Biochemist: The target is a bacterial DUF3224 domain-containing protein: MEASKGTWGGEHIGLEVTEAGGRVEYDCAHGTIDQTIRTDAGGGFRLRGTHVRERGGPVRKGEPEERHPAVYEGRIEGDTMTLTVRESDTGQPVGTFALTFGRQPRVMKCR

The starting binder is an antibody Fv, numbered sequentially along each chain: VH: DVQLQESGPSLVKPSQTLSLTCSVTGDSIPNPDWSWIRKFPGNRLEYMGYVNFSGSAFYNPSLKSRISITRDTSKNQYYLDLNSVTTEDTATYYCANGFLGYWGQGTLVTVSA VL: DIVLTQSPATLSVTPGNSVSLSCRASQSVGKYLHWYQQKSHESPRLLIKAASTRVSGIPSRFSGSGSGTDFTLSINSVETEDFGMYFCQQDLGINFTFGGGTKLEIK

In silico complex, binder last:
Amino acid sequence: MEASKGTWGGEHIGLEVTEAGGRVEYDCAHGTIDQTIRTDAGGGFRLRGTHVRERGGPVRKGEPEERHPAVYEGRIEGDTMTLTVRESDTGQPVGTFALTFGRQPRVMKCR
Amino acid sequence: DVQLQESGPSLVKPSQTLSLTCSVTGDSIPNPDWSWIRKFPGNRLEYMGYVNFSGSAFYNPSLKSRISITRDTSKNQYYLDLNSVTTEDTATYYCANGFLGYWGQGTLVTVSA
Amino acid sequence: DIVLTQSPATLSVTPGNSVSLSCRASQSVGKYLHWYQQKSHESPRLLIKAASTRVSGIPSRFSGSGSGTDFTLSINSVETEDFGMYFCQQDLGINFTFGGGTKLEIK
């Protein structure tokens, strides 16, 4: 089963689901889900993507974005999603989020 | 360093619940995911499931109706419950940190009348 | 389910020689394939993660390569402590699977 395409919103997170995956926005980061969001029979999913920590302040010449491979795990039940995100190279948790299909994201970018 | 130790019964009767505990000690735990794996006679490995850092569990579909993986973070303990066992569940059971490759010593559980 | 087929089932080698172990996936797993060693009466030990990234503390004679469906673990100049079972494992989605293993034994 595929996740509903469009905007899913929550506290400190927005997810735009597309046919090929998704784009994720956080207060101080962004990321991608690089696989179509398909669930198993229980609504669960585990998908690969990226997580990019955003820097506040002036951009310094030659400094790359802090980009990490990421794992996106979750469960969809009806119009609600629980999403857990971590960087797969460092093991660092990004967070656990609750999202609702069609809800406006509540994101305040750090810049 | 992180050390993992499985504990629980070595013999369980058919139809009972197999319950195992993974006790974790060490200075830091860099990967939050904690897994259960079993090795059958004949060297076949099966990934049973894991609990992630938020406490959500994800299971092998072949076991989903019978398995529960839970945790008690105040004790650094992770639990496996496998319901309605048969002799086909006889195996060596391991807990592991799924990302960094820390494995317990394994515990042989025999299911026999 | 993604089936991982390891070959050969048994590989006999004289210490000092080099070997390659194969793992083939029934569908693409990208680079999300990992290699483990298990010696007799020991727990599995992670050697290579993500097809080619050697885990800290693993000797440089171990290397991994491949992506998609075809993966190789190479051991250059096999040492006596290397004998045992080797397993590949994929974690692309929720349903992780292991290969059937390759037994590396002394010739």

Where do they meet?

Structural biologist: Mostly on the target's strands. The heavy-chain loops cover target E73, T84, R86 and P93, while the light-chain loops gather around target R46 and R48. All structures and outcomes here come from a structural model, so they are plausible predictions that have not been checked by measurement.

Biochemist: Let's call the best design so far the template. What does heavy-chain S54A, in CDR-H2, do?

Structural biologist: It ranks higher and becomes the template. Serine hydrogen-bonds to target T84 and rests against T96, whereas alanine only grazes them. Elsewhere, heavy-chain N31 gains a hydrogen bond to the backbone of target G91. The hydroxyl seems dispensable, and removing it may let the loops settle differently.

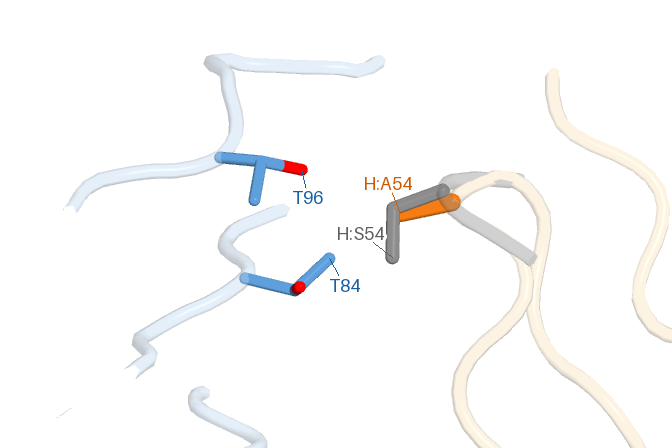
Heavy-chain S54A, with the old side chain in gray, the new one in orange, and target T84 and T96 in blue. Dashes in these pictures mark polar contacts in a single prediction; the text goes by what most predictions agree on, which may be fewer bonds.

Biochemist: And next door, heavy-chain F53N?

Structural biologist: The calculation disfavors it. Phenylalanine lies across target T84, R86 and P93, but the smaller, polar asparagine finds no lasting contact. Heavy-chain F99 also leaves target S88. Losing the ring's broad surface is the likely cost.

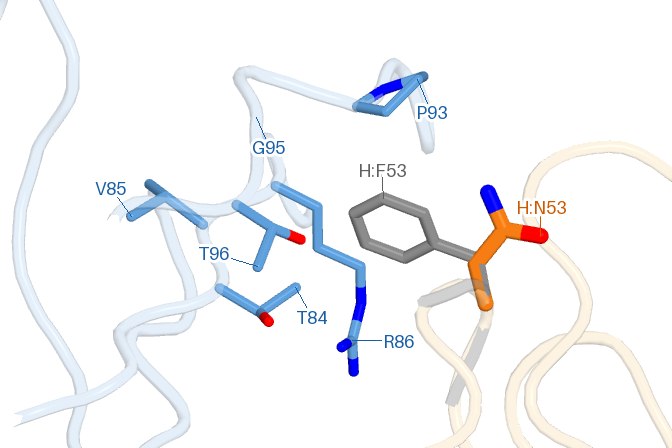
Heavy-chain F53N near target T84, R86 and P93.

Biochemist: What about threonine there, heavy-chain F53T?

Structural biologist: That ranks lower than the template. Threonine just brushes target T84 and gives up R86 and P93. Its short, branched side chain apparently cannot span the patch.

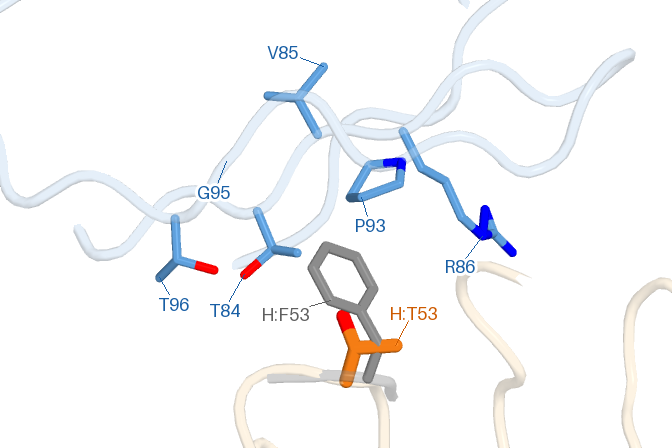
Heavy-chain F53T with target T84, R86 and P93.

Biochemist: How does light-chain Y32P, in CDR-L1, fare?

Structural biologist: It ranks about level, so the template keeps tyrosine. Proline sits against target R48 as tyrosine does, suggesting that this contact needs no aromatic ring. Heavy-chain N31 loses its bond to target G91, and heavy-chain F99 its contact with target S88, at no evident net cost.

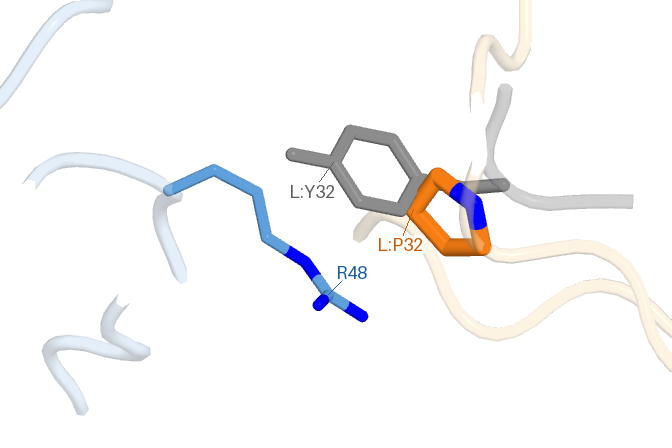
Light-chain Y32P beside target R48.

Biochemist: What happens with a charge reversal in CDR-H1, heavy-chain D33R?

Structural biologist: It underperforms badly in silico. Aspartate forms a salt bridge with target R86, although it also lies near the like-charged target E73. With arginine, the model cannot place the antibody reliably. A long, positive side chain facing R86 probably outweighs any attraction to E73.

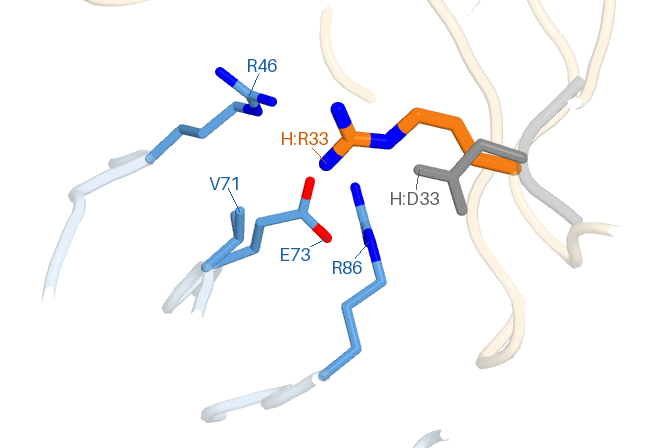
Heavy-chain D33R overlaid on the template's pose, with target R46, E73 and R86.

Biochemist: And adding a hydroxyl in CDR-H2, with heavy-chain F58Y?

Structural biologist: This design ranks lower. Phenylalanine presses against target E73, while tyrosine only skims E73, G74 and R75. Hydrogen bonds from heavy-chain N31 to target G91 and from heavy-chain Y50 to target R46 also disappear. Accommodating the hydroxyl may push the ring out of place.

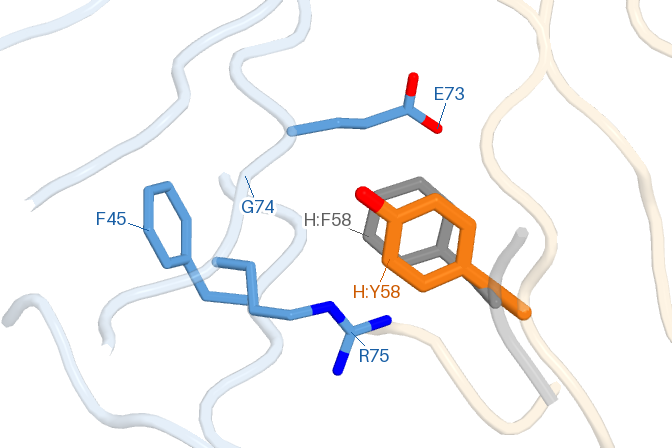
Heavy-chain F58Y alongside target E73, G74 and R75.

Biochemist: What does an acidic residue do in heavy-chain F53D?

Structural biologist: It is disfavored by the calculation. Aspartate could in principle pair with target R86, but it makes no persistent contact, and the ring's packing against target T84, R86 and P93 is gone. A nearby opposite charge seems a poor substitute for a matching shape.

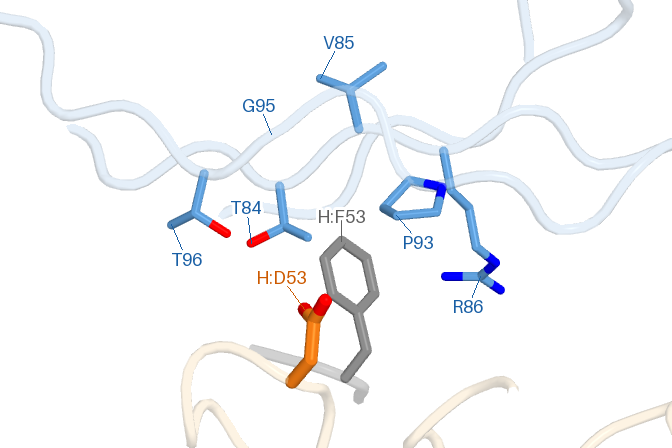
Heavy-chain F53D near target T84, R86 and P93.

Biochemist: Over in CDR-L3, what about light-chain G93W?

Structural biologist: It ranks far lower. The glycine backbone hydrogen-bonds to target R46; tryptophan loses that bond and hardly reaches target Q35. Light-chain L92 gains contact with Q35, but light-chain D91 loses its salt bridge to target R46, and light-chain I94 comes away from target G44. The added bulk probably distorts the loop.

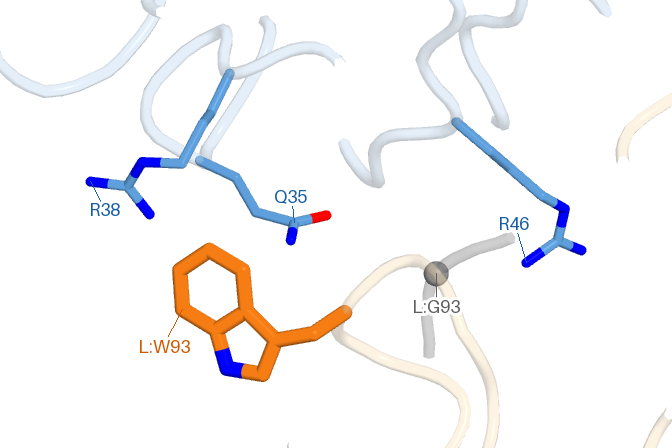
Light-chain G93W with target Q35, R38 and R46.

Biochemist: And tryptophan in CDR-H2, heavy-chain F53W?

Structural biologist: That outperforms the template in silico and is carried forward with heavy-chain S54A. Tryptophan still covers target T84, R86 and P93, and extends to G95. Heavy-chain N31 trades its bond to target G91 for a backbone hydrogen bond with target R86, and heavy-chain N52 gains a bond to target T84, though heavy-chain F99 leaves target S88. The larger ring appears to fill this patch better.

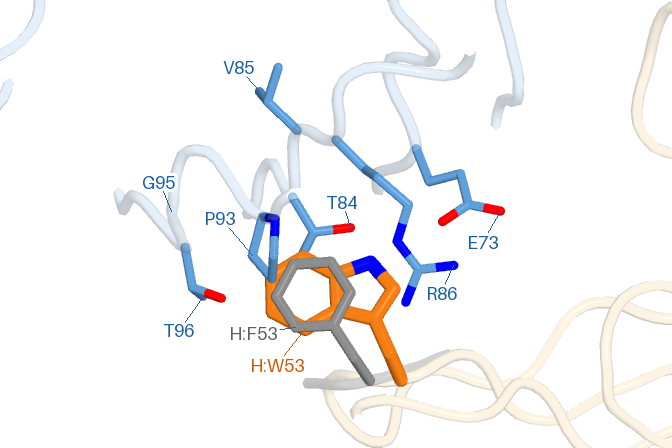
Heavy-chain F53W with target T84, R86, P93 and G95.

Biochemist: In the same loop, how does heavy-chain Y50P do?

Structural biologist: The calculation strongly disfavors it. Tyrosine hydrogen-bonds to target R46 and E73 and leans on E73. The proline design has no dependable placement on the target. Proline lacks both the aromatic ring and the hydroxyl, and may also strain the backbone.

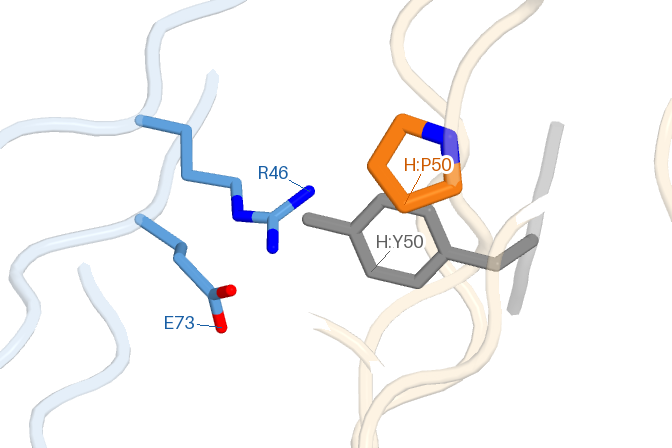
Heavy-chain Y50P near target R46 and E73.

Biochemist: What about light-chain L92Y, in CDR-L3?

Structural biologist: It ranks much lower. Leucine makes backbone hydrogen bonds with target R46 and R48, and with tyrosine the arrangement of the complex becomes uncertain. Tyrosine has the same backbone groups, so those contacts alone don't explain the drop. Perhaps its ring does not fit the loop's shape.

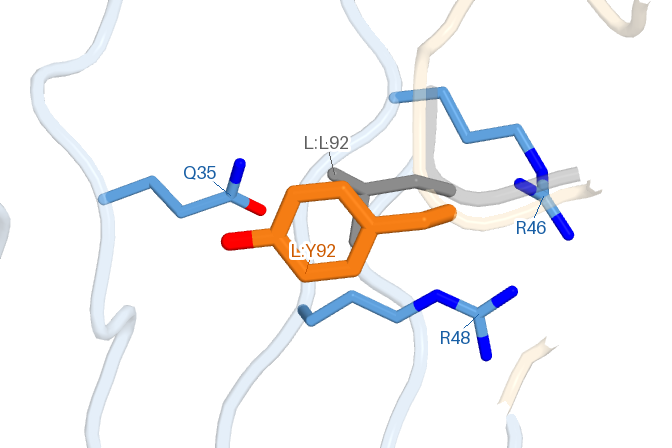
Light-chain L92Y overlaid on the template's pose, with target Q35, R46 and R48.

Biochemist: Further along that loop, light-chain I94F?

Structural biologist: The ranking is essentially unchanged, and isoleucine stays. Phenylalanine keeps the packing against target G44, F45 and R46 and adds D40, while heavy-chain Y50 loses its hydrogen bond to target R46. There seems to be room for a larger hydrophobic group, but no clear reward.

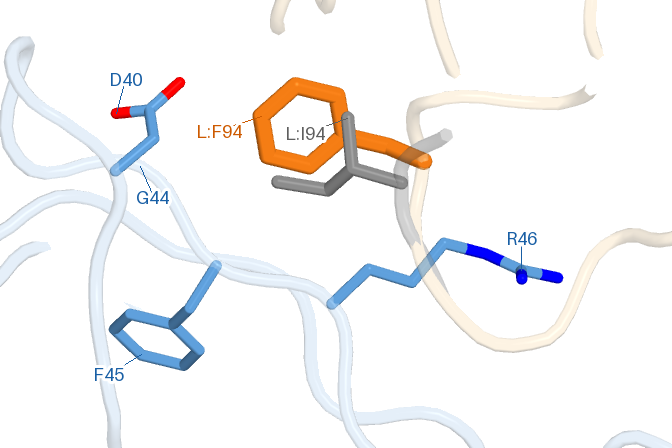
Light-chain I94F with target D40, G44, F45 and R46.

Biochemist: And a smaller side chain, light-chain I94V?

Structural biologist: Valine underperforms in silico. One carbon shorter, it still meets target F45 and R46 but misses G44. The bond from heavy-chain Y50 to target R46 goes too, but phenylalanine loses that without penalty, so reduced reach is the likelier cause.

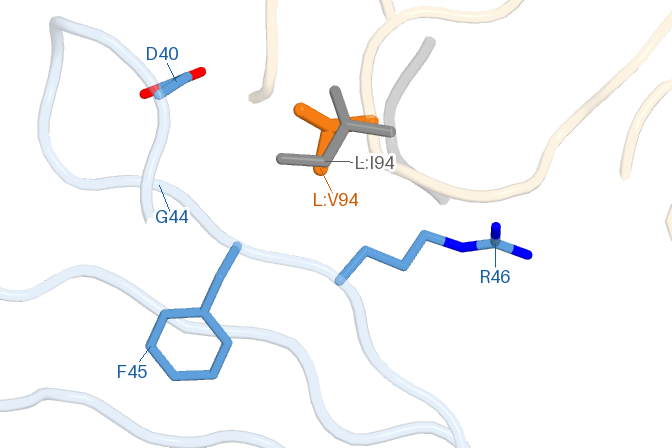
Light-chain I94V near target D40, G44, F45 and R46.

Biochemist: What does valine do in CDR-H2, as heavy-chain Y50V?

Structural biologist: That design ranks far below the template. The tyrosine that links target R46 and E73 is gone, and no trustworthy complex emerges. Since valine and proline fare alike, the missing tyrosine side chain is a better explanation than proline's rigidity alone.

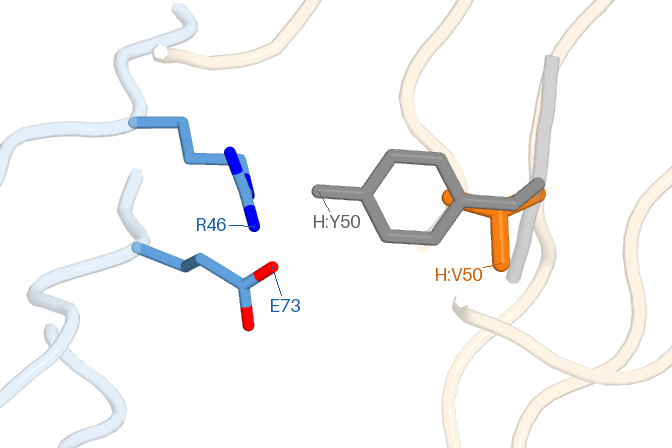
Heavy-chain Y50V overlaid on the template's pose, with target R46 and E73.

Biochemist: How about lengthening the CDR-L3 acid, with light-chain D91E?

Structural biologist: The calculation neither favors nor disfavors it, so aspartate remains. Glutamate preserves the salt bridges and backbone hydrogen bonds with target R46 and R48 and adds packing against R46, while heavy-chain Y50 loses its bond to that arginine. Either acid seems able to serve here.

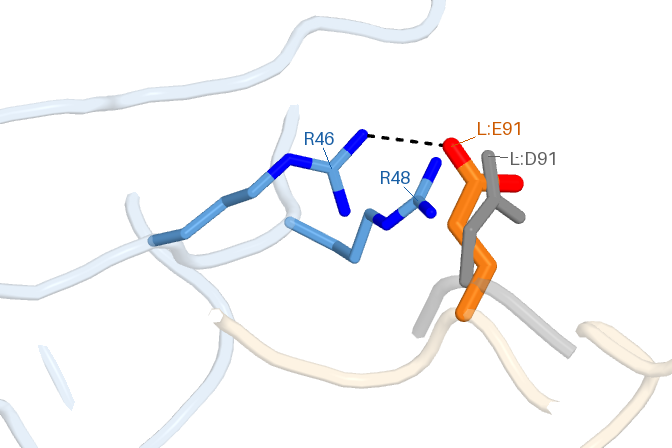
Light-chain D91E beside target R46 and R48.

Biochemist: And another acid near those arginines, light-chain G93D?

Structural biologist: It is heavily disfavored. Glycine's backbone hydrogen bond to target R46 gives way to a glancing contact, and heavy-chain Y50 also loses its bond to R46. Taken with the tryptophan design, this suggests that the loop needs glycine's small size or backbone freedom.

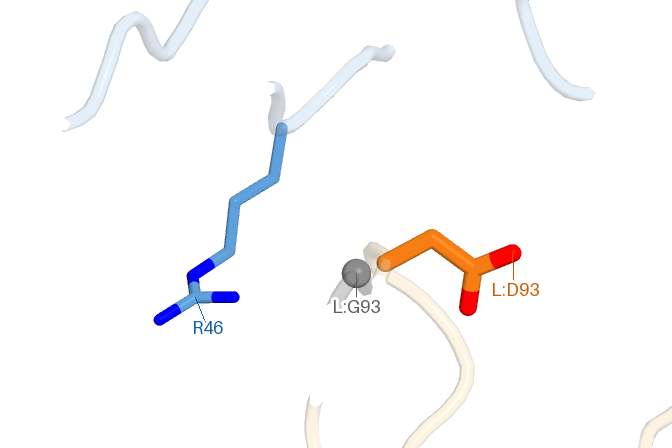
Light-chain G93D beside target R46.

Biochemist: What comes of heavy-chain S56L, in CDR-H2?

Structural biologist: The calculation favors it, and the mutation joins the template. Serine has no stable partner, whereas leucine nestles against target G74, T82 and T84. Heavy-chain F58 also gains contact with target G74, although heavy-chain Y50 loses its bond to target R46. Threonine methyl groups and a glycine plausibly offer a good seat for a nonpolar side chain.

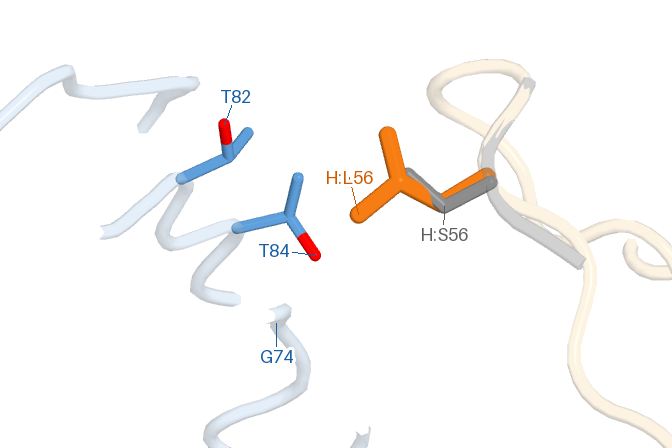
Heavy-chain S56L with target G74, T82 and T84.

Biochemist: On that template, what does heavy-chain W53D do?

Structural biologist: It underperforms by a wide margin in silico. Tryptophan here spans target T84, V85, R86, P93 and G95, and aspartate holds on to none of them. Heavy-chain N31 loses its bond to target R86, while heavy-chain N52 and A54 lose their bond and packing, respectively, with target T84. Heavy-chain Y50 regains target R46 and heavy-chain F58 picks up target G44, without making up the difference. The ring probably helps position its neighbors.

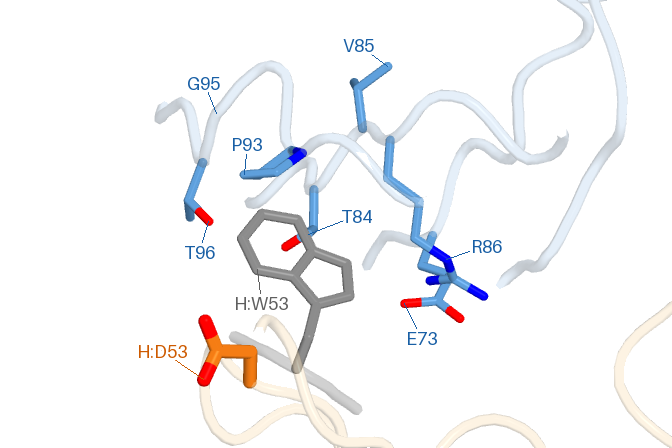
Heavy-chain W53D with target T84, V85, R86, P93 and G95.

Biochemist: Which design is best overall?

Structural biologist: Heavy-chain F53W+S54A+S56L, with the light chain unchanged. It ranks far higher than the start, and its interface is confidently predicted. Its sequence is: VH: DVQLQESGPSLVKPSQTLSLTCSVTGDSIPNPDWSWIRKFPGNRLEYMGYVNWAGLAFYNPSLKSRISITRDTSKNQYYLDLNSVTTEDTATYYCANGFLGYWGQGTLVTVSA VL: DIVLTQSPATLSVTPGNSVSLSCRASQSVGKYLHWYQQKSHESPRLLIKAASTRVSGIPSRFSGSGSGTDFTLSINSVETEDFGMYFCQQDLGINFTFGGGTKLEIK

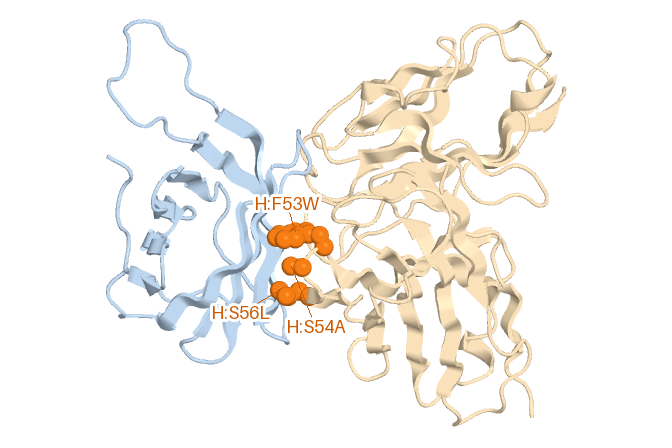
The final complex, with the target in pale blue, the binder in pale orange and the side chains of heavy-chain F53W+S54A+S56L as orange spheres.

Biochemist: So what does this target want from a binder?

Structural biologist: The predictions favor nonpolar coverage around target T84: a large aromatic at heavy-chain 53, preferably tryptophan, with alanine at 54 and leucine at 56. They also favor keeping heavy-chain Y50 and F58 against target E73, and heavy-chain D33 opposite target R86. Around target R46 and R48, they favor an acid at light-chain 91, leucine at 92, glycine at 93 and a hydrophobic residue of at least isoleucine's size at 94, while light-chain 32 tolerates proline.

They argue against small polar or acidic residues at heavy-chain 53, arginine at heavy-chain 33, tyrosine at heavy-chain 58 and removing the ring of heavy-chain Y50. In the light-chain CDR-L3, they disfavor tyrosine at 92, valine at 94 and either side chain tried at 93, even the one whose charge complements the target's arginines.